# Side-chain changes in an antibody Fv against a streptococcal PqqD family protein

The surface covered by this antibody Fv, on a PqqD family protein from Streptococcus, centred on a short loop between two strands. It extended to an N-terminal segment on one side and the end of a helix on the other.

Target sequence: MAYKISHDIDITEDNGYQVLHRYSDDTYFSLQKDYLFILLSYNGLNNLNDIAKVFSNHKGISINCSLEYVEKVQNYFISERIIFKDENKNHSY

Starting design: VH: QVQLQQSGAELSKPGASVKMSCKASGYNLDRLTIHWIKQRPGQGLEWIGYITLVKGYAEYNQNFKDKATLTADKSSSTAYMELSSLTSEDSAVYYCARLSHVSTYWGQGTTLTVSS VL: DIQLTQSPSSLAVSAGDNVTMSCKSSQSLYSPLDKKNLLAWYQQKPGQSPKLLIYWASTRASGVPDRFTGSGSGTDFTLTISRVQVEDLAIYYCHQSRRGYTFGGGTKLEIK

This is the structural model for those sequences.
């Protein structure tokens, strides 16, 4: 029950900054630093608590504040199809 | 800029399979995605799917997942589409295309005729 | 997943007329990530591959005359062609890239 980055999305470098590339329409996006830090933690193994613990240490904030923030970011990534679970993956549109 | 050259017209029999190609040329092919679109005579455009040229990752329209198989050969910068179990409904022009919202390029189309 | 409905299916006008055609989507095409509506308009003249006219609902592609105007947001979109010319004889398709890739059924424009 862990998310991973969509196969349509790649994280690449542009002028020293990490950016997202969406393959299907060849589009590049910047994410704010905290969103990018969180995104890089999705590997199909890390659950919300795992990511929140790492983010809590990174920002020096409480685990409860981190959980609230990371959940908000995760919901955004799900809605924009930046991350997915295998059970939600579908080759059909 | 990227250009797309498609293989020539195909004449096939019902029940057979056909494989057509789309060769990409130009620069920045590393991140190229090739879309495939069907157009029956006098009909509209129907999206089949896409494939990433280098990664070989494909996504399909659900209506085509049992009809079309997309593959790519990164060494030749060529995408392929195989259509199986052909019927007269598969008679169409098939386009490959780059569908970047700021830059698009469509191949010239491959005409497939399926006749008994 | 997303259905696009174009209307009318065809129309015939005289050169110099203004025309409007509609594309309606079953779901919003607005992308918070792109900050755009992911709706495009294509022109297909007889015997030719489709040509991009409009992307992001209202942005003209390079080389497209300013008499082609795209508008709308969310689920309702419009292509307007002012002072239609004989060379505008074509089928016009809307296309969405918000969820998968879907074309509308097309609007055929004929010049009397």
């Amino acid at each position: 029950m862990a998310y991973k980055i969509s196969h349509d999305i790649d994280i690449t470098e542009d002028n020293g900054y990490q950016v997202l590339h969406r393959y299907s329409d060849d589009t590049y996006f910047s994410l704010q630093k905290d969103y990018l830090f969180i995104l890089l933690s999705y590997n199909g193994l890390n659950n919300l608590n795992d990511i929140a613990k790492v983010f809590s240490n990174h920002k020096g904030i409480s685990i409860n504040c981190s959980l609230e923030y990371v959940e908000k970011v995760q919901n955004y990534f799900i809605s924009e199809r930046i991350i997915f679970k295998d059970e939600n993956k579908n080759h059909s549109y | 800029q990227v250009q797309l050259q498609q293989s020539g017209a195909e004449l096939s029999k019902p029940g057979a399979s056909v494989k057509m190609s789309c060769k990409a040329s130009g620069y920045n092919l590393d991140r190229l995605t090739i879309h495939w679109i069907k157009q029956r005579p006098g009909q509209g455009l129907e999206w089949i799917g896409y494939i990433t040229l280098v990664k070989g990752y494909a996504e399909y329209n659900q209506n085509f997942k049992d009809k079309a198989t997309l593959t790519a050969d990164k060494s030749s910068s060529t995408a392929y589409m195989e259509l199986s179990s052909l019927t007269s409904e598969d008679s169409a022009v098939y386009y490959c295309a780059r569908l970047s919202h700021v830059s698009t390029y469509w191949g010239q189309g491959t005409t497939l005729t399926v006749s008994s | 997943d997303i259905q696009l409905t174009q209307s009318p299916s065809s129309l015939a006008v005289s050169a110099g007329d203004n025309v409007t055609m509609s594309c309606k989507s079953s779901q919003s095409l607005y992308s918070p990530l792109d900050k755009k509506n992911l709706l495009a308009w294509y022109q297909q003249k007889p015997g030719q591959s489709p040509k991009l006219l409009i992307y992001w609902a209202s942005t003209r592609a390079s080389g497209v005359p300013d008499r082609f105007t795209g508008s709308g947001s969310g689920t309702d979109f419009t292509l307007t062609i002012s002072r239609v010319q004989v060379e505008d004889l074509a089928i016009y398709y809307c296309h969405q890239s918000r969820r998968g890739y879907t074309f509308g059924g097309g609007t055929k424009l004929e010049i009397k």

All structures and outcomes here were computed, and none was measured. Binder residues carry H: or L: for the heavy or light chain, and target residues have no prefix. Numbering runs sequentially along each chain.

At the start, the heavy chain surrounded Tyr23 and Ser24 of the central loop and reached His7, Asp8, Asp10 and Asp26. The light chain covered Arg22, Phe29 and the stretch from Ser79 to Ile82.

## H:p.Ser100Pro

The H:p.Ser100Pro variant showed a large loss of predicted affinity against the starting design. The serine, in CDR-H3, had only grazed Asp25 and Asp26, yet with proline the binder could not be placed reliably. Proline restricts the backbone and removes its amide hydrogen, so the cost may have lain in loop shape.

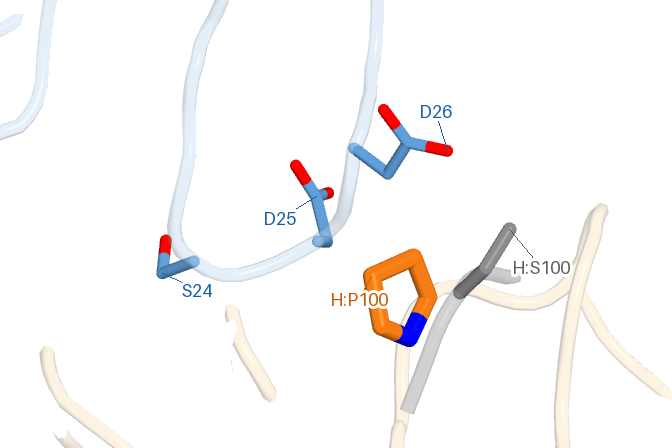
H:p.Ser100Pro, laid onto the earlier design's pose near Ser24, Asp25 and Asp26, with the old side chain gray, the new one orange and target residues blue. Throughout, dashed lines are the polar contacts of just the one model drawn; the description keeps to bonds found in a majority of the models.

## H:p.Tyr57Glu

According to the structural model, H:p.Tyr57Glu sharply decreased binding. This CDR-H2 tyrosine had rested against His7, and the glutamate variant had no dependable docking position. Losing the ring while adding negative charge near Asp8 was a plausible cause.

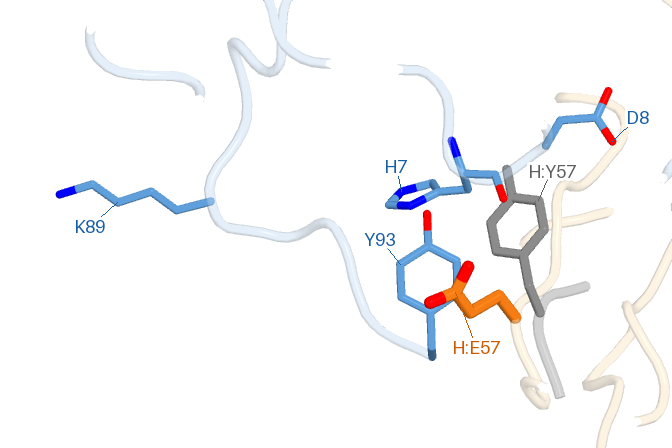
H:p.Tyr57Glu with target residues His7, Asp8, Lys89 and Tyr93.

## H:p.Tyr50Phe

Following H:p.Tyr50Phe, the binder was predicted to bind far more weakly. The CDR-H2 tyrosine had hydrogen-bonded to Asp8 and lain against Ser24. Phenylalanine lacks the hydroxyl for that bond, but the complex was too uncertain to establish this as the cause.

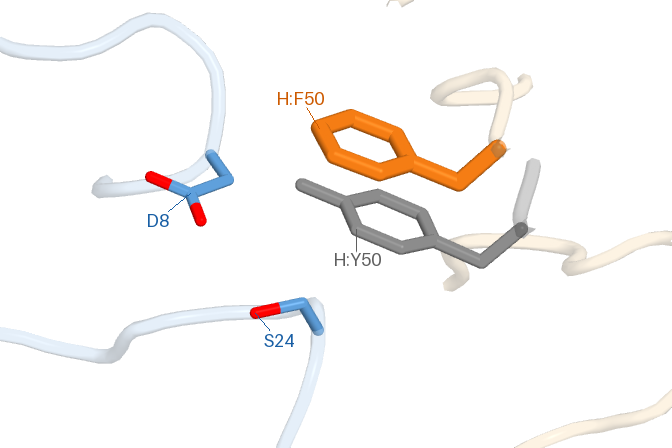
H:p.Tyr50Phe with target residues Asp8 and Ser24.

## H:p.Leu53Val

The H:p.Leu53Val variant was predicted to associate with the target more readily than the starting design. Neither leucine nor valine at this CDR-H2 position touched the target consistently. Nearby, however, H:Val54 came to rest against Tyr23, and H:Arg31 gained a hydrogen bond to His21. The shorter, β-branched side chain may have helped seat its neighbours. This became the best design so far.

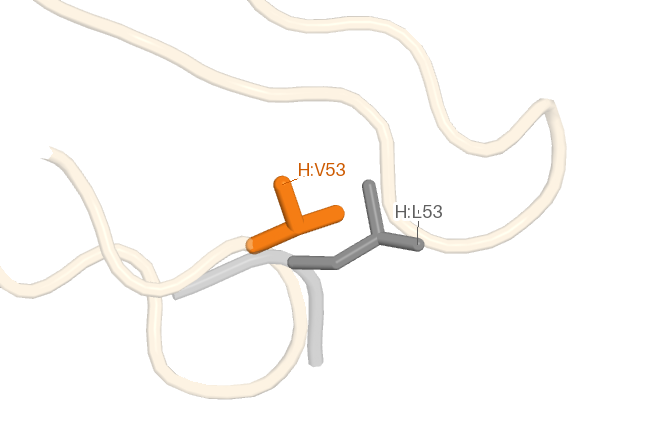
H:p.Leu53Val, with no target residue near enough to be drawn.

## H:p.Ser100Pro, with H:Val53 in place

Against the best design so far, H:p.Ser100Pro was predicted to make a poorer binder. Proline brushed Asp25 just as serine had, but H:Thr33 lost its packing against Tyr23. The penalty was milder than before and again suggested an indirect effect of constraining CDR-H3. Serine stayed.

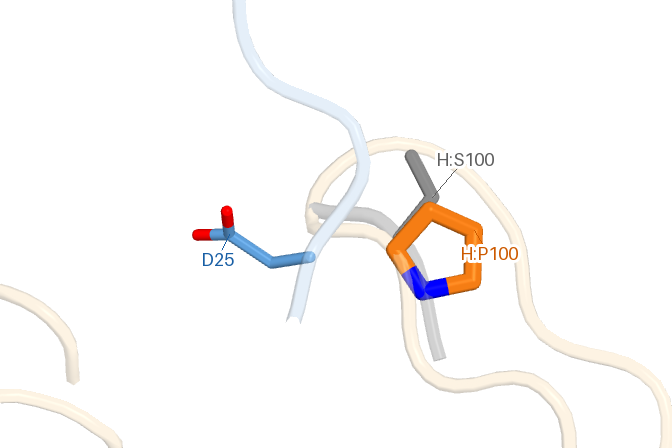
H:p.Ser100Pro with target residue Asp25.

## H:p.Tyr50Trp

Placed in the best design so far, H:p.Tyr50Trp shifted predicted binding steeply downward. Tryptophan lay against Asp8 and Ser24 without the tyrosine's hydrogen bond. L:Leu33 gained contact with Tyr76, but H:Val54 came away from Tyr23 and L:Asp34 from Phe29. Such scattered effects suggested that the larger ring disturbed the seating of both chains.

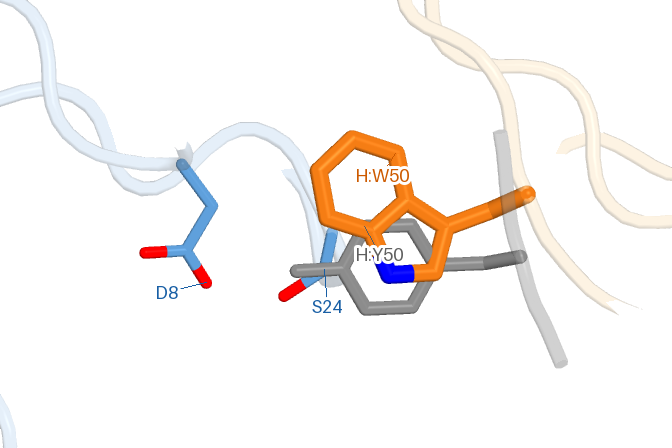
H:p.Tyr50Trp with target residues Asp8 and Ser24.

## L:p.Asp34Gly

The L:p.Asp34Gly variant suffered a large drop in predicted affinity. The CDR-L1 aspartate had formed a salt bridge with Arg22 and touched Phe29, although it sat near the similarly charged Asp25. Glycine held no lasting contact, and the binder moved on the target. H:Arg31 lost its hydrogen bonds to His21 and Tyr23, and H:Val54 left Tyr23. Removing the side chain altogether may have left a gap or loosened the loop.

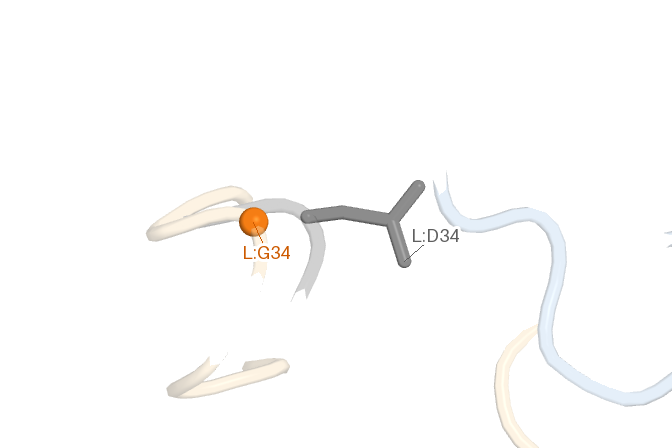
L:p.Asp34Gly, with the old binder laid onto the new pose and no target residue near enough to be drawn.

## L:p.Leu33Ser

In the structural model, L:p.Leu33Ser greatly weakened binding. This CDR-L1 leucine had nestled against Phe29, Glu80 and Ile82, and with serine no trustworthy arrangement emerged. A small polar side chain probably could not cover the hydrophobic patch formed by Phe29 and Ile82.

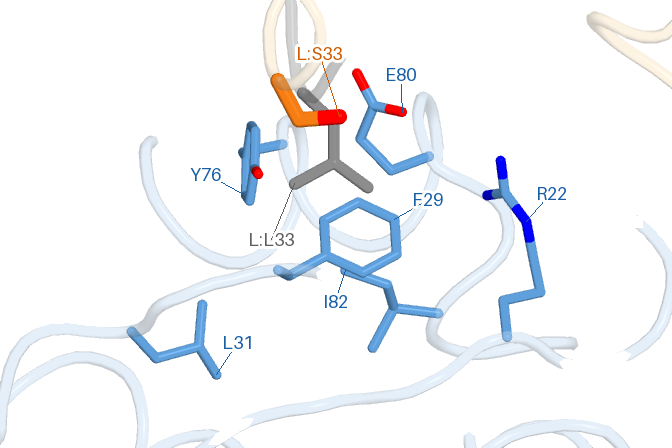
L:p.Leu33Ser with target residues Arg22, Phe29, Leu31, Tyr76, Glu80 and Ile82.

## H:p.Lys55Arg

After H:p.Lys55Arg, the binder was expected to bind about as strongly as before. The CDR-H2 lysine had hydrogen-bonded to the His7 backbone and leaned on Tyr23. Arginine did both, and its guanidinium group added a hydrogen bond to the Ile9 backbone and a salt bridge with Asp10. H:Val54 lost contact with Tyr23, perhaps offsetting these gains. Lysine was retained.

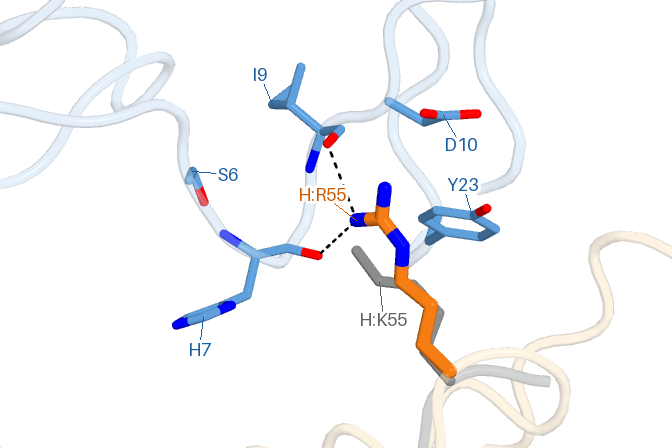
H:p.Lys55Arg with target residues Ser6, His7, Ile9, Asp10 and Tyr23.

## H:p.Tyr50Phe, with H:Val53 in place

This time the H:p.Tyr50Phe variant was predicted to associate about as readily as the best design so far. Phenylalanine stayed against Ser24 and gave up the hydrogen bond to Asp8, which now lay against H:Tyr57 and near the negative charge of H:Glu59. The hydroxyl therefore seemed dispensable here, though the contacts did not explain why the same change had cost so much earlier. It was not carried forward.

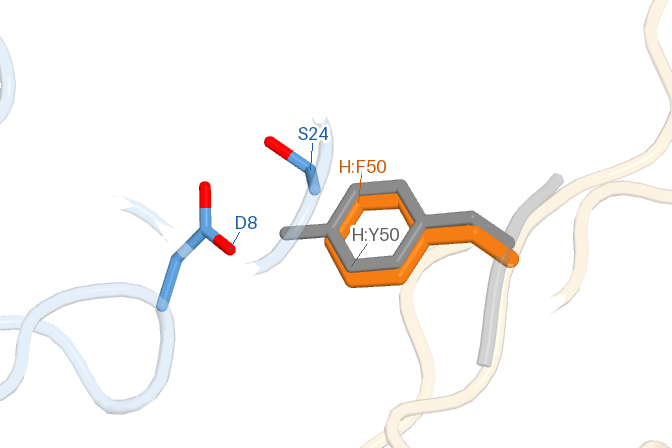
H:p.Tyr50Phe with target residues Asp8 and Ser24.

## H:p.Thr52Ile

Compared with the best design so far, H:p.Thr52Ile was predicted to give a better binder. Both side chains met Tyr23 from CDR-H2, but isoleucine keeps the β-branch while offering more nonpolar surface, which probably suited the aromatic ring.

The surrounding charges also changed partners. H:Arg31 gave up its salt bridge with Asp10 and its hydrogen bonds to His21 and Tyr23, pairing instead with Asp26 and hydrogen-bonding to Tyr28. H:Lys55 took over Asp10. Either the packing or this exchange could have contributed. The design, carrying H:Ile52 and H:Val53, became the best so far.

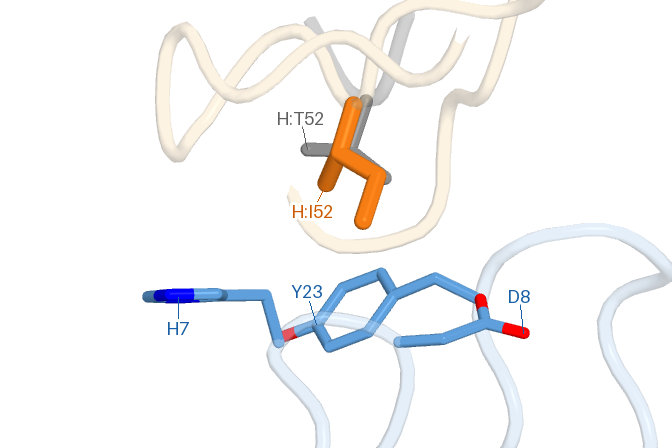
H:p.Thr52Ile with target residues His7, Asp8 and Tyr23.

## L:p.Arg99Ser

Introduced into the best design so far, L:p.Arg99Ser left predicted binding roughly where it was. The CDR-L3 arginine had hydrogen-bonded to the Ser79 backbone while sitting close to the positive Arg81. Serine only skimmed Arg81 and Tyr93, so relief of repulsion may have balanced the lost bond. The heavy chain gained contacts with His91 and Tyr93 in the target's tail, while L:Pro32 left Glu80. Arginine stayed.

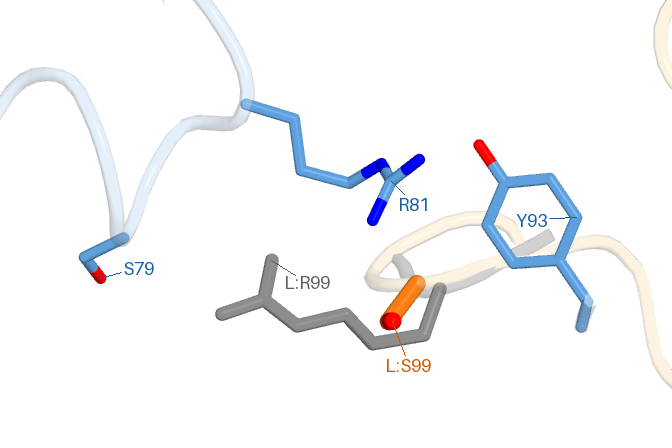
L:p.Arg99Ser with target residues Ser79, Arg81 and Tyr93.

## H:p.Arg31Trp

The H:p.Arg31Trp variant lost a great deal of predicted affinity. From CDR-H1, arginine had lain along His21, paired with Asp26 and hydrogen-bonded to Tyr28. With tryptophan, the binder's position was left unresolved. A rigid, uncharged ring was presumably a poor fit for a site flanked by Asp10 and Asp26.

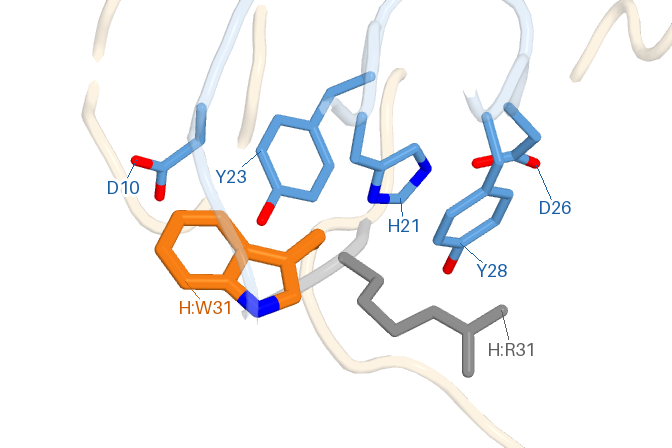
H:p.Arg31Trp with target residues Asp10, His21, Tyr23, Asp26 and Tyr28.

## H:p.Val54Lys

The model indicated that H:p.Val54Lys left binding essentially unaffected. Valine in CDR-H2 had sat against Tyr23, whereas lysine made only glancing contact with Tyr23 and Asp10. The valine contact may have been worth little, or a positive charge near Asp10 may have compensated. The change was not adopted.

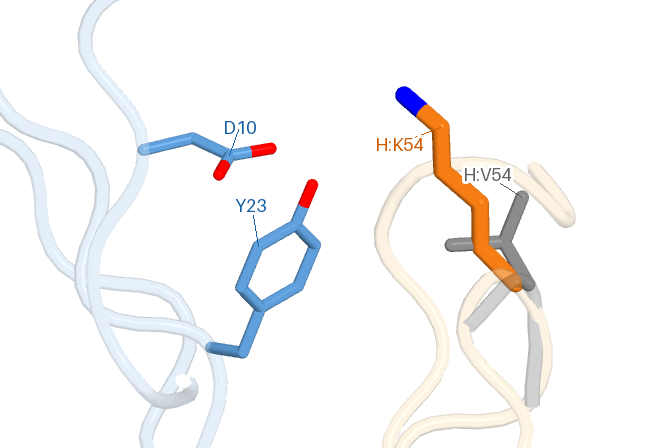
H:p.Val54Lys with target residues Asp10 and Tyr23.

## H:p.Arg31Lys

With H:p.Arg31Lys, the binder was predicted to hold the target about as well as before. Lysine lay against His21 and Tyr23 without arginine's bonds to Asp26 and Tyr28, and L:Asp34 lost contact with Phe29. Set beside the tryptophan result, this suggested that a flexible, positive side chain mattered more than any particular bond. Arginine was kept.

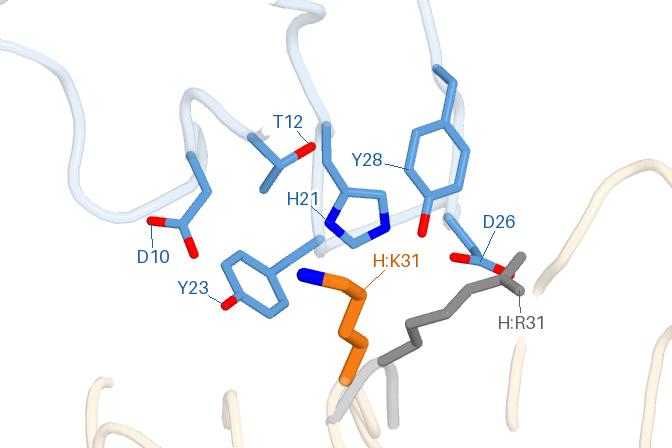
H:p.Arg31Lys with target residues Asp10, Thr12, His21, Tyr23, Asp26 and Tyr28.

## L:p.Asp34Leu

The L:p.Asp34Leu variant was computed to associate about as readily as the best design so far. Leucine rested against Thr27, giving up the Arg22 salt bridge and the Phe29 contact but also removing the charge beside Asp25. H:Arg31 swung from Asp26 back to Asp10, His21 and Tyr23, while H:Thr33 lost its packing with Ser24 and L:Pro32 with Glu80. Since glycine had been costly, albeit before H:Ile52 was present, having a side chain here seemed more important than its charge. Aspartate remained.

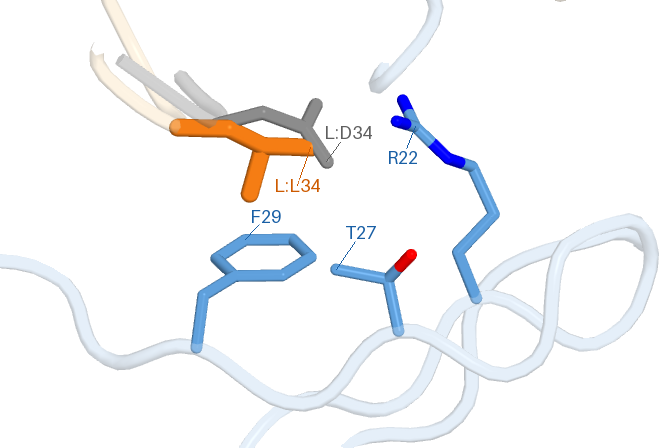
L:p.Asp34Leu with target residues Arg22, Thr27 and Phe29.

## H:p.Thr52Ile + H:p.Leu53Val

The best design overall carried H:p.Thr52Ile + H:p.Leu53Val, adjacent changes in CDR-H2. It was predicted to bind better than the starting design, and its interface was modelled with confidence.

Final design: VH: QVQLQQSGAELSKPGASVKMSCKASGYNLDRLTIHWIKQRPGQGLEWIGYIIVVKGYAEYNQNFKDKATLTADKSSSTAYMELSSLTSEDSAVYYCARLSHVSTYWGQGTTLTVSS VL: DIQLTQSPSSLAVSAGDNVTMSCKSSQSLYSPLDKKNLLAWYQQKPGQSPKLLIYWASTRASGVPDRFTGSGSGTDFTLTISRVQVEDLAIYYCHQSRRGYTFGGGTKLEIK

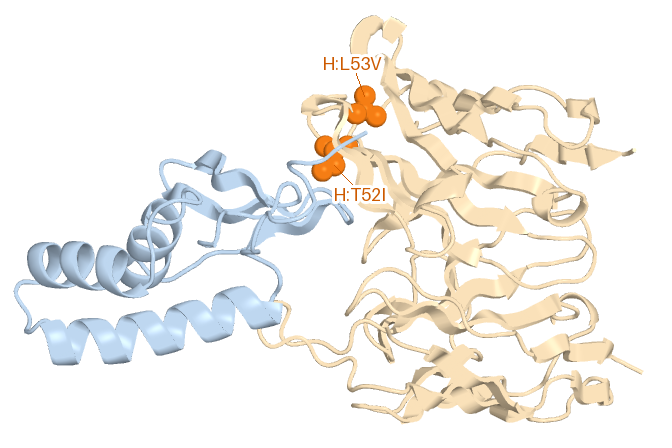
The whole final complex, with the target pale blue, the binder pale orange and the side chains that differ from the start as orange spheres.

## What this target wants from a binder

The predictions favored a close fit around Tyr23 and Ser24, with nonpolar H:Ile52 against the tyrosine ring and H:Val53 acting indirectly beside it. H:Thr33 and H:His35 hydrogen-bonded to this loop's backbone, L:Tyr101 to Ser24, and H:Arg98 and L:Arg98 paired with Asp26 and Glu80 respectively, though none of these was varied.

Around that centre, the models favored flexible positive side chains at H:31 and H:55, near Asp26 and Asp10, and the tyrosine at H:57 against His7. H:50 suited a single aromatic ring, with tyrosine safer than phenylalanine. On the light chain they favored hydrophobic L:Leu33 against Phe29 and Ile82, and either aspartate or leucine at L:34. H:54 and L:99 tolerated the replacements tried.

The predictions argued against proline at H:100, tryptophan at H:31 or H:50, glutamate at H:57, serine at L:33 and glycine at L:34. Extra polar bonds alone did not ensure better predicted binding, and the effect of a change could depend on the rest of the design.